# A minibinder on the helical face of a type I restriction endonuclease

The binder covered a largely helical surface on a type I restriction endonuclease from the Terrabacteria group, possibly one domain of the full protein. A strip of hydrophobic side chains ran along this surface, with charged and polar groups at its edges. Every structure and binding effect described here was calculated, and none was measured at the bench.

Target sequence: MPAWEQRKFSEIAHRSSNASSDPTLLNVEYDDIVSGQGILNKDLNDKAGGKSGLLFEPGDVLYGKLRPYLQNWLLPAFTGIAVGDWWVLKPDEVTSNYLYTMVKSEAFSTVANVSAGSKMPRADWSLISETEFSIPASSNEQEAIGSFFSRLDRLITLHQREPPRMMKEGKNANQYQ

Starting binder, 70 residues: MKKKKKNKESFDAEFARFIAKFKDGDPKDTYETLKEFRKSFLSPIGDPDFNTEFLEELLEELEEYIEKRK

This is the structural model for those sequences.
Amino acid sequence: MPAWEQRKFSEIAHRSSNASSDPTLLNVEYDDIVSGQGILNKDLNDKAGGKSGLLFEPGDVLYGKLRPYLQNWLLPAFTGIAVGDWWVLKPDEVTSNYLYTMVKSEAFSTVANVSAGSKMPRADWSLISETEFSIPASSNEQEAIGSFFSRLDRLITLHQREPPRMMKEGKNANQYQ
Amino acid sequence: MKKKKKNKESFDAEFARFIAKFKDGDPKDTYETLKEFRKSFLSPIGDPDFNTEFLEELLEELEEYIEKRK
């Protein structure tokens, strides 16, 4: 049973470039993310909207391309606008959960963080898109891996350490997860 | 290196060590311990020797263990 196949990232997913400034859509910015955890740190309905960015839909992977070592990524379950330096990635040969797992992996992060000493490095799409990454040969295995990390991420979120006072005040950044 | 049997045995040993560390740790550190667990399984993604057949079982064992501590 073959476990893994090599594919160029351009075969695995593609960038969406649909611009939007629709004021009815929620805006997601880097400051709204708990870095490294892929969760929101606030209720986005409490933000002023109407900023311009890239339209995203449920199941799209938001990948923060600016200083990718900061680990700003999200798998939203809602439609909104990614404001700032984002890739909006749509899966082509994998499930959304596997794509999200993949962009969080060390293999992806290593390529995304190739830079020549810039203070404000951005992940290089040409390099990423032409790099080969391994995906499970079976879609069943892709789903098993993606589901494992999705459930593990949910378990981590449920055990997230929060100050009791903030919990008592009803502030909860995870309303859309 | 023998892949399937050795990966399962090594994986079970790593899981047992992880659970022992978690069991002896402060329950308030569950969040950090779980993040460590996730990092351990993100690292081998894409390695053809990584045995993925037992991921669901191990997650279920972890969830059961956490529920018992509540």

The target's strip comprised I145, F148, F149, L152, L155 and I156, bordered by E141, R151, D153 and H159. The binder laid its second and third helices along it, while the loop between them reached toward the target's T101, S105 and S134. A script chose the substitutions, all in the binder, and each mutant was built from and compared with the best design so far.

## The third helix and its neighboring loop

The first mutant, E56N with E63I, was a better predicted binder. On the third helix, E56 had only grazed the target's R151, whereas asparagine hydrogen-bonded to that arginine and to the backbone of the target's A144. Its amide can both donate and accept, which suits such a site. Position 63 traded a salt bridge to R151 for hydrophobic packing on the target's L155, and the binder's E60 took up the pairing with R151. Either substitution could have supplied the benefit, and both were carried forward.

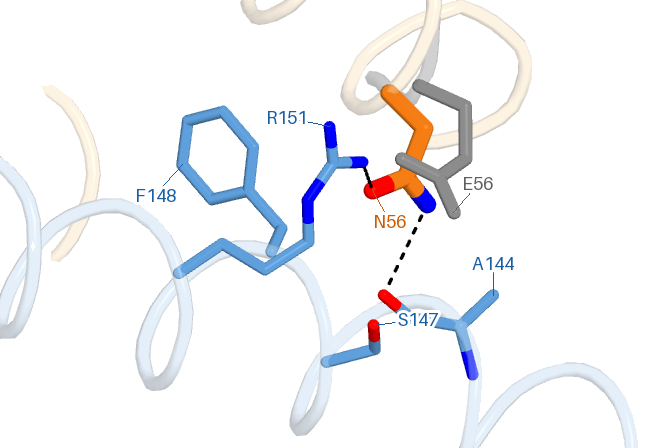
E56N beside the target's A144, S147, F148 and R151, with the old side chain in gray, the new one in orange and target residues in blue. Only one of the repeated predictions is pictured each time, with dashes for its possible hydrogen bonds; the discussion ignores those that don't recur across predictions.

F50M with L55F gave a large predicted loss. Methionine packed on the target's W4, which the loop's F50 had scarcely reached, and position 55 on the third helix moved from the target's F148 to F149. The binder shifted its pose, and its N56 and E60 lost their bonds to R151. The larger ring at 55 may have sat awkwardly against the strip, although the methionine could also have contributed.

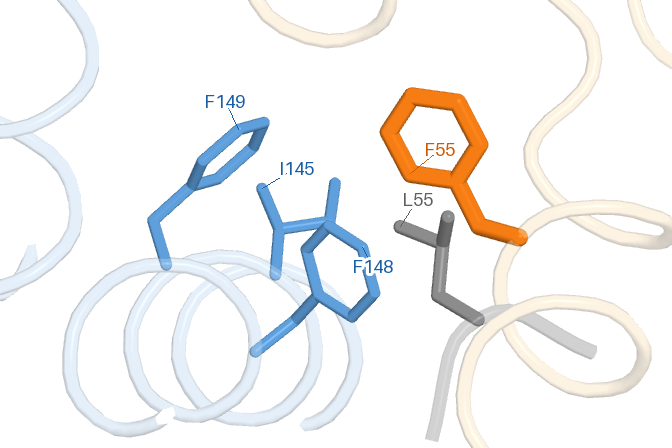
L55F near the target's I145, F148 and F149.

Paired with K2D, L55F was predicted to impair binding. Position 2, near the binder's N terminus, had no lasting contact as either residue. F55 packed on the target's F148 as leucine had, and the binder's F50 and T52 picked up packing on the target's I145 and A144. These contacts did not explain the loss, but its recurrence suggested that leucine fitted position 55 better than phenylalanine.

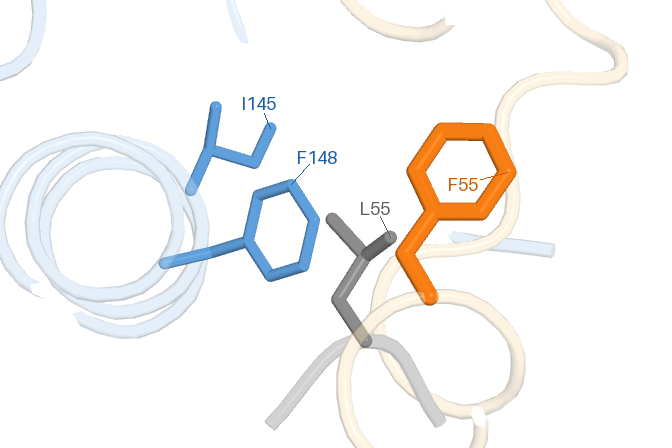
L55F with the target's I145 and F148.

## The second helix and the polar edges

L42Q, I45Y and E60R together made a far poorer predicted binder, which could not be placed reliably on the target. L42, on the second helix, had packed on the target's K104 and F149, while the loop's I45 had lain against Y98, T101, S105 and F149. Glutamine brought polarity into that patch and tyrosine added bulk. E60R, meanwhile, put a positive charge where an acid had paired with the target's R151. Any of these could have been harmful.

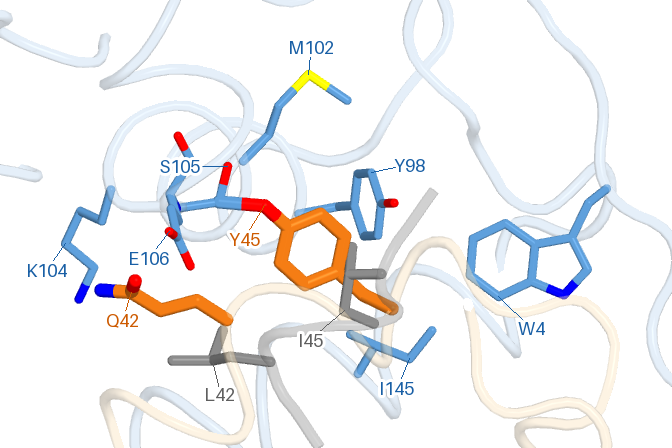
I45Y and L42Q near the target's Y98, K104, S105 and I145.

Y31L with R38Y, both on the second helix, was expected to reduce affinity. Leucine kept the tyrosine's packing on the target's I156, H159 and Q160. Y38 still lay on the target's F149, L152 and I156 and made hydrogen bonds to K104 and D153, but the arginine's salt bridge to D153 and hydrogen bond to the G36 backbone were gone. The binder's I63 also left L155. Arginine probably suited this edge by laying its aliphatic stem on the strip and presenting its charge to an acid, though the smaller residue at 31 may have mattered too.

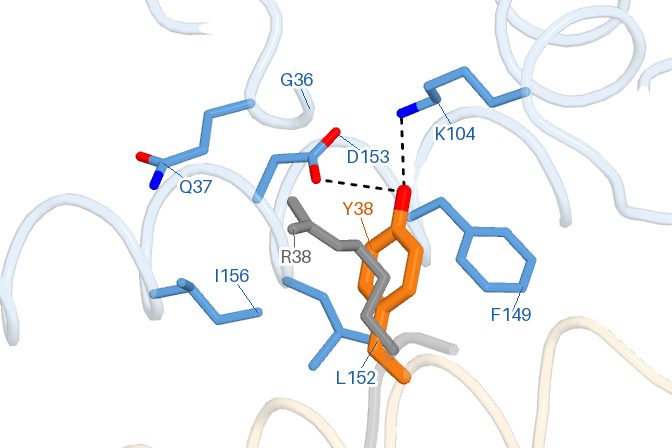
R38Y among the target's K104, F149, L152, D153 and I156.

A predicted gain came from I19K, S43A and E60D. Position 19, on the first helix, stayed clear of the target. Alanine at 43 gave up the serine's hydrogen bond to the target's E106, so that bond was evidently dispensable in this combination. D60 kept the salt bridge to the target's R151 with a shorter side chain, and the binder's L59 added packing on L152. The third helix may have settled more snugly, but no single substitution could be credited. All three were kept.

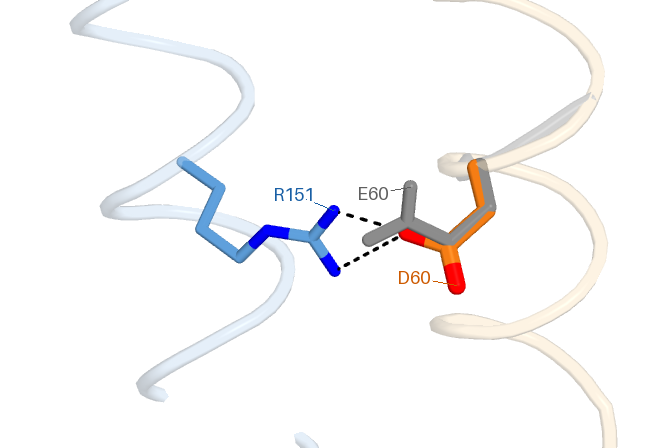
E60D and the target's R151.

## Along the hydrophobic strip

F41P with K70Q was predicted to impair binding severely, and no dependable binding mode emerged. The binder's terminal K70 had merely brushed the target's H159, whereas F41, on the second helix, had packed against both F148 and F149. Proline removed that aromatic surface and, lacking a backbone NH, could also have distorted the helix. It was the likelier cause.

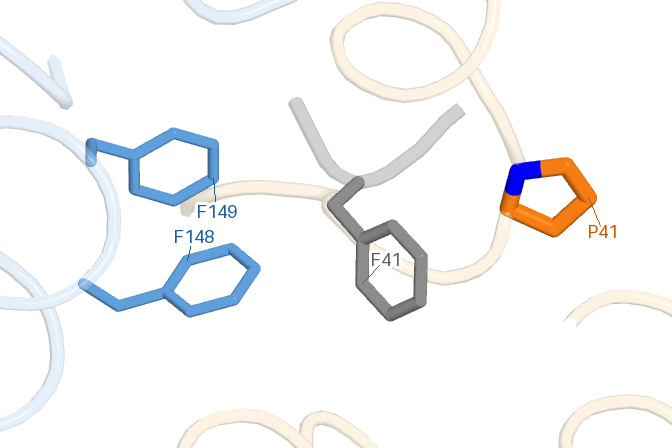
F41P, laid onto the earlier design's pose, with the target's F148 and F149.

The K35Y and I45V mutant was a poorer predicted binder. K35, on the second helix, had packed on the target's Q37 and I156, but tyrosine made only glancing contact with G36, Q71 and I156. Valine retained the isoleucine's partners, the target's T101, S105 and F149, with one less carbon to bury. The binder's Y31 gained a hydrogen bond to Q37 and packing on P164, while its R38 lost the bond to Q37 and lay near the like charge of the target's K104. Looser packing or this less comfortable setting for R38 could have accounted for the loss.

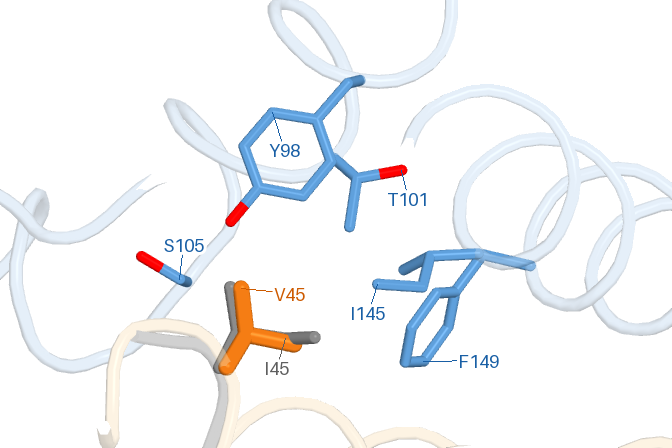
I45V with the target's T101, S105, I145 and F149.

Combining K28E, R38N and F41G, all on the second helix, was expected to reduce affinity sharply. Glutamate found a hydrogen bond to the target's H159, where lysine had had no regular partner. N38 still packed on L152 and I156 but lost the target's Q37, F149 and D153, and glycine left almost nothing against the two phenylalanines. The pose changed, taking the binder's T30, Y31 and L34 off the target's H159, Q160 and L155, respectively.

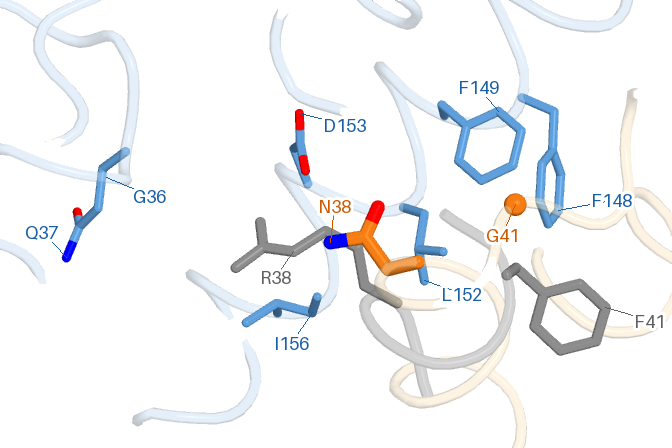
R38N and F41G facing the target's Q37, F148, F149, L152 and D153.

N56V with I63D brought a large predicted loss. Valine could not reproduce the asparagine's hydrogen bonds to the target's A144 and R151, and it also lost the packing on F148. D63 abandoned the target's L155 for a salt bridge with R151, while the binder's D60 lost its own, so the ion pair was merely relocated. This echoed the first mutant in reverse, supporting an amide at 56 and a hydrophobe at 63 without separating their contributions.

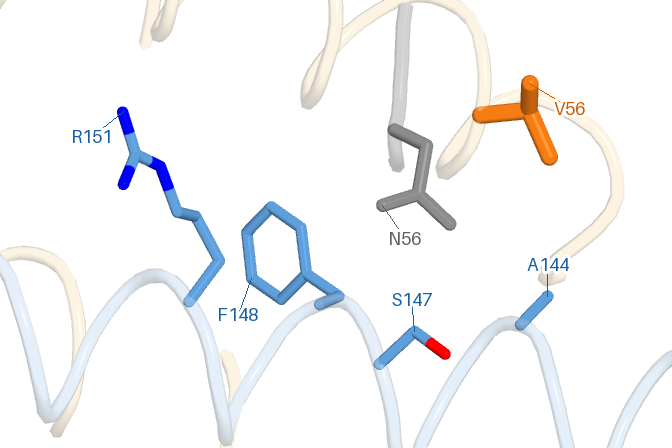
N56V beside the target's A144, S147, F148 and R151.

K28E and F41G, now with R38 left in place, again made a much poorer predicted binder. E28 hydrogen-bonded to the target's H159 and packed on it and P164, while G41 only skimmed F149. The binder repositioned, and its T30, Y31 and L34 lost the same contacts as before. R38N was therefore not needed for a large loss. The missing ring at 41 seemed the most plausible cause, although E28 might have helped draw the helix out of place.

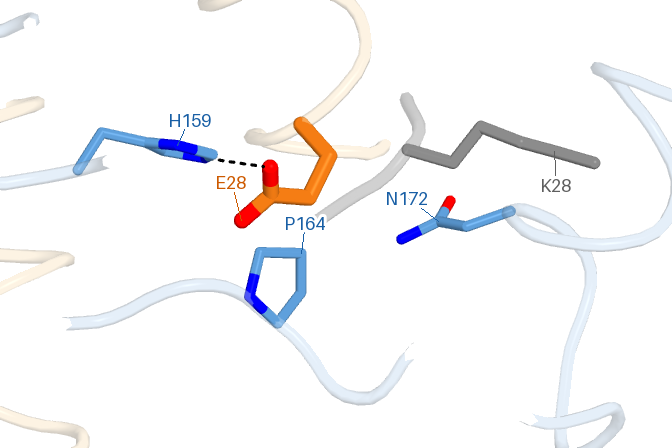
K28E near the target's H159, P164 and N172, with the old binder laid onto the new pose.

## Around the target's A144, F148 and F149

E53F with N56Y was predicted to impair binding greatly. The loop's E53 had rested on the target's P2, but phenylalanine found no stable partner. Y56 packed on the target's A144 without the asparagine's hydrogen bonds or its contact with F148, and the binder's L59 and I63 came off L152 and L155. Both valine and tyrosine had now lost the polar contacts at 56, suggesting that the site called for a compact hydrogen-bonding group.

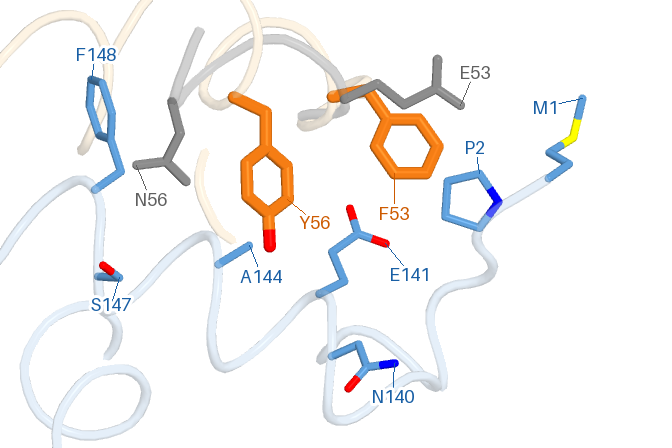
N56Y and E53F near the target's P2, E141, A144, S147 and F148.

For K28H, F41D and L55V, the predicted loss was large, and the binder's position on the target was uncertain. K28 had offered no regular contact to lose. F41 and L55, however, had both packed on the target's F148. Aspartate would have set a charge against aromatic rings, and valine is shorter than leucine and less favorable in a helix, so these two were the more likely sources of trouble.

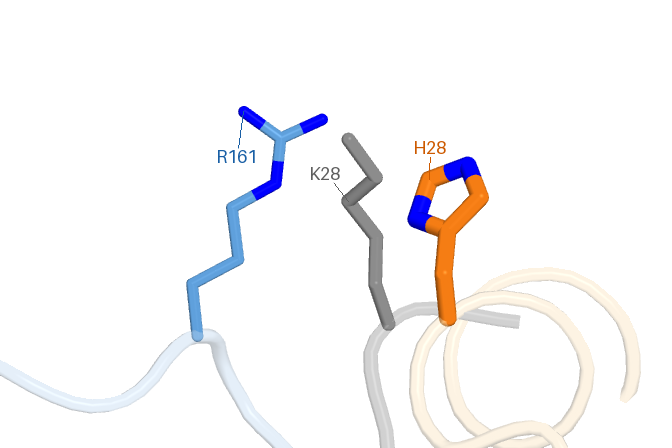
K28H, laid onto the earlier design's pose, near the target's R161.

F41P with L55A was also expected to reduce affinity substantially. Alanine still touched the target's F148, but proline had no persistent contact. The binder's F50 gained packing on F148 and F149, and its P48 on W4, apparently without making up the deficit. Its R38 lost the hydrogen bond to the target's Q37, and its L42 came off F149.

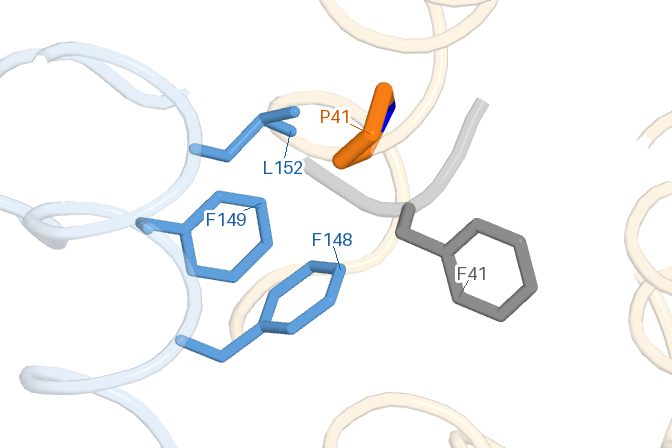
F41P with the target's F148, F149 and L152.

F41Q, L55M and I66V produced a predicted loss. Glutamine still packed on the target's F148 and F149, and methionine on F148. On the third helix, V66 packed on the target's H159, which isoleucine had only grazed. The penalty was milder than in the mutants with glycine, proline or aspartate at 41, perhaps because a long neutral side chain could partly cover the rings, though the accompanying substitutions differed.

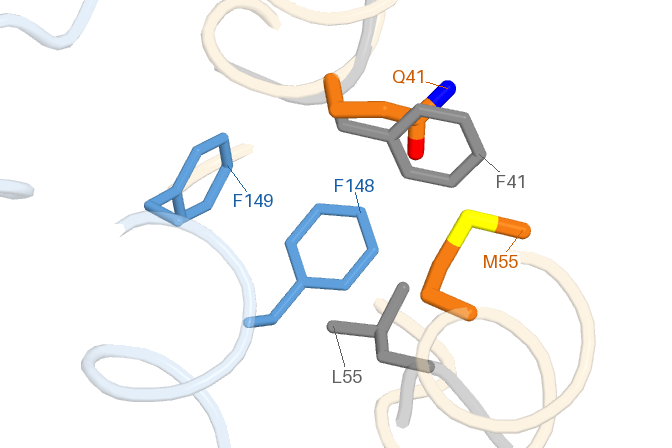
F41Q and L55M against the target's F148 and F149.

## The ends of the interface

K4A, T30L and T52G together were predicted to improve binding. Position 4, on the first helix, remained away from the target. L30 packed on the target's H159 as threonine had, offering a larger nonpolar surface. In the loop, G52 gave up the threonine's packing on the target's I145 but kept a hydrogen bond to E141, made through its backbone. The binder's F50 now packed on W4 and I145, and its L55 on I145. Glycine may have let the loop settle closer, although its effect was not isolated. All three substitutions were retained.

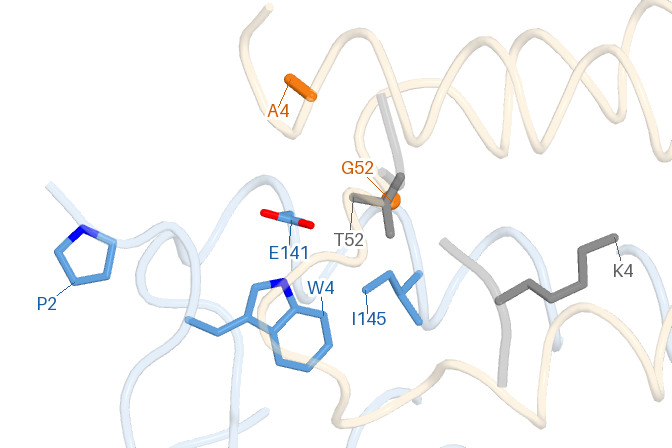
T52G and K4A with the target's P2, W4, E141 and I145.

## The whole interface

That mutant was the best design of the run and a far better predicted binder than the start, with a confidently modelled interface. It carried K4A, I19K, T30L, S43A, T52G, E56N, E60D and E63I.

Final binder: MKKAKKNKESFDAEFARFKAKFKDGDPKDLYETLKEFRKSFLAPIGDPDFNGEFLNELLDELIEYIEKRK

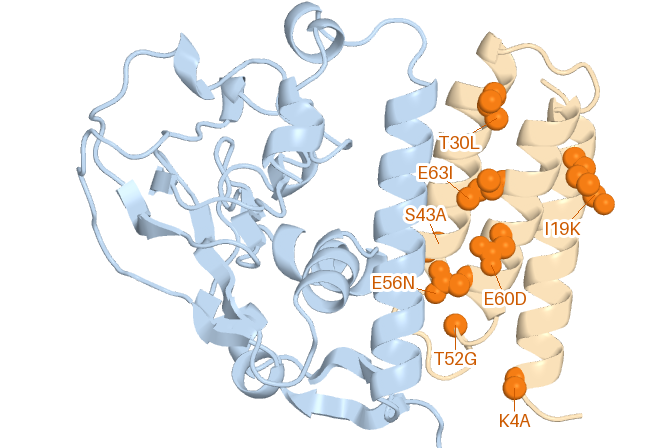
The final complex, with the target in pale blue, the binder in pale orange and side chains that differ from the start as orange spheres.

The predictions favored continuous nonpolar cover of the target's strip. At its center, the binder's F41 lay on F148 and F149, supported by F37, L42, I45, L55 and L59. Its L30, Y31, L34 and I63 covered the end around L155, I156 and H159. At the other end, they favored a loop with F50 on the target's W4 and I145, and with backbone hydrogen bonds from positions 46, 50 and 52 to the target's S134, W4 and E141.

Along the edges, they favored arginine at binder position 38 for the target's D153 and Q37, asparagine at 56 for the A144 backbone, S147 and R151, and an acid at 60 for R151. They argued against a small, polar or helix-breaking residue at 41, phenylalanine at 55, and valine or tyrosine at 56. New peripheral contacts did not rescue mutants that disturbed this core. Because substitutions always came in groups, these preferences remain inferences, firmest at positions such as 41, where several different mutants agreed.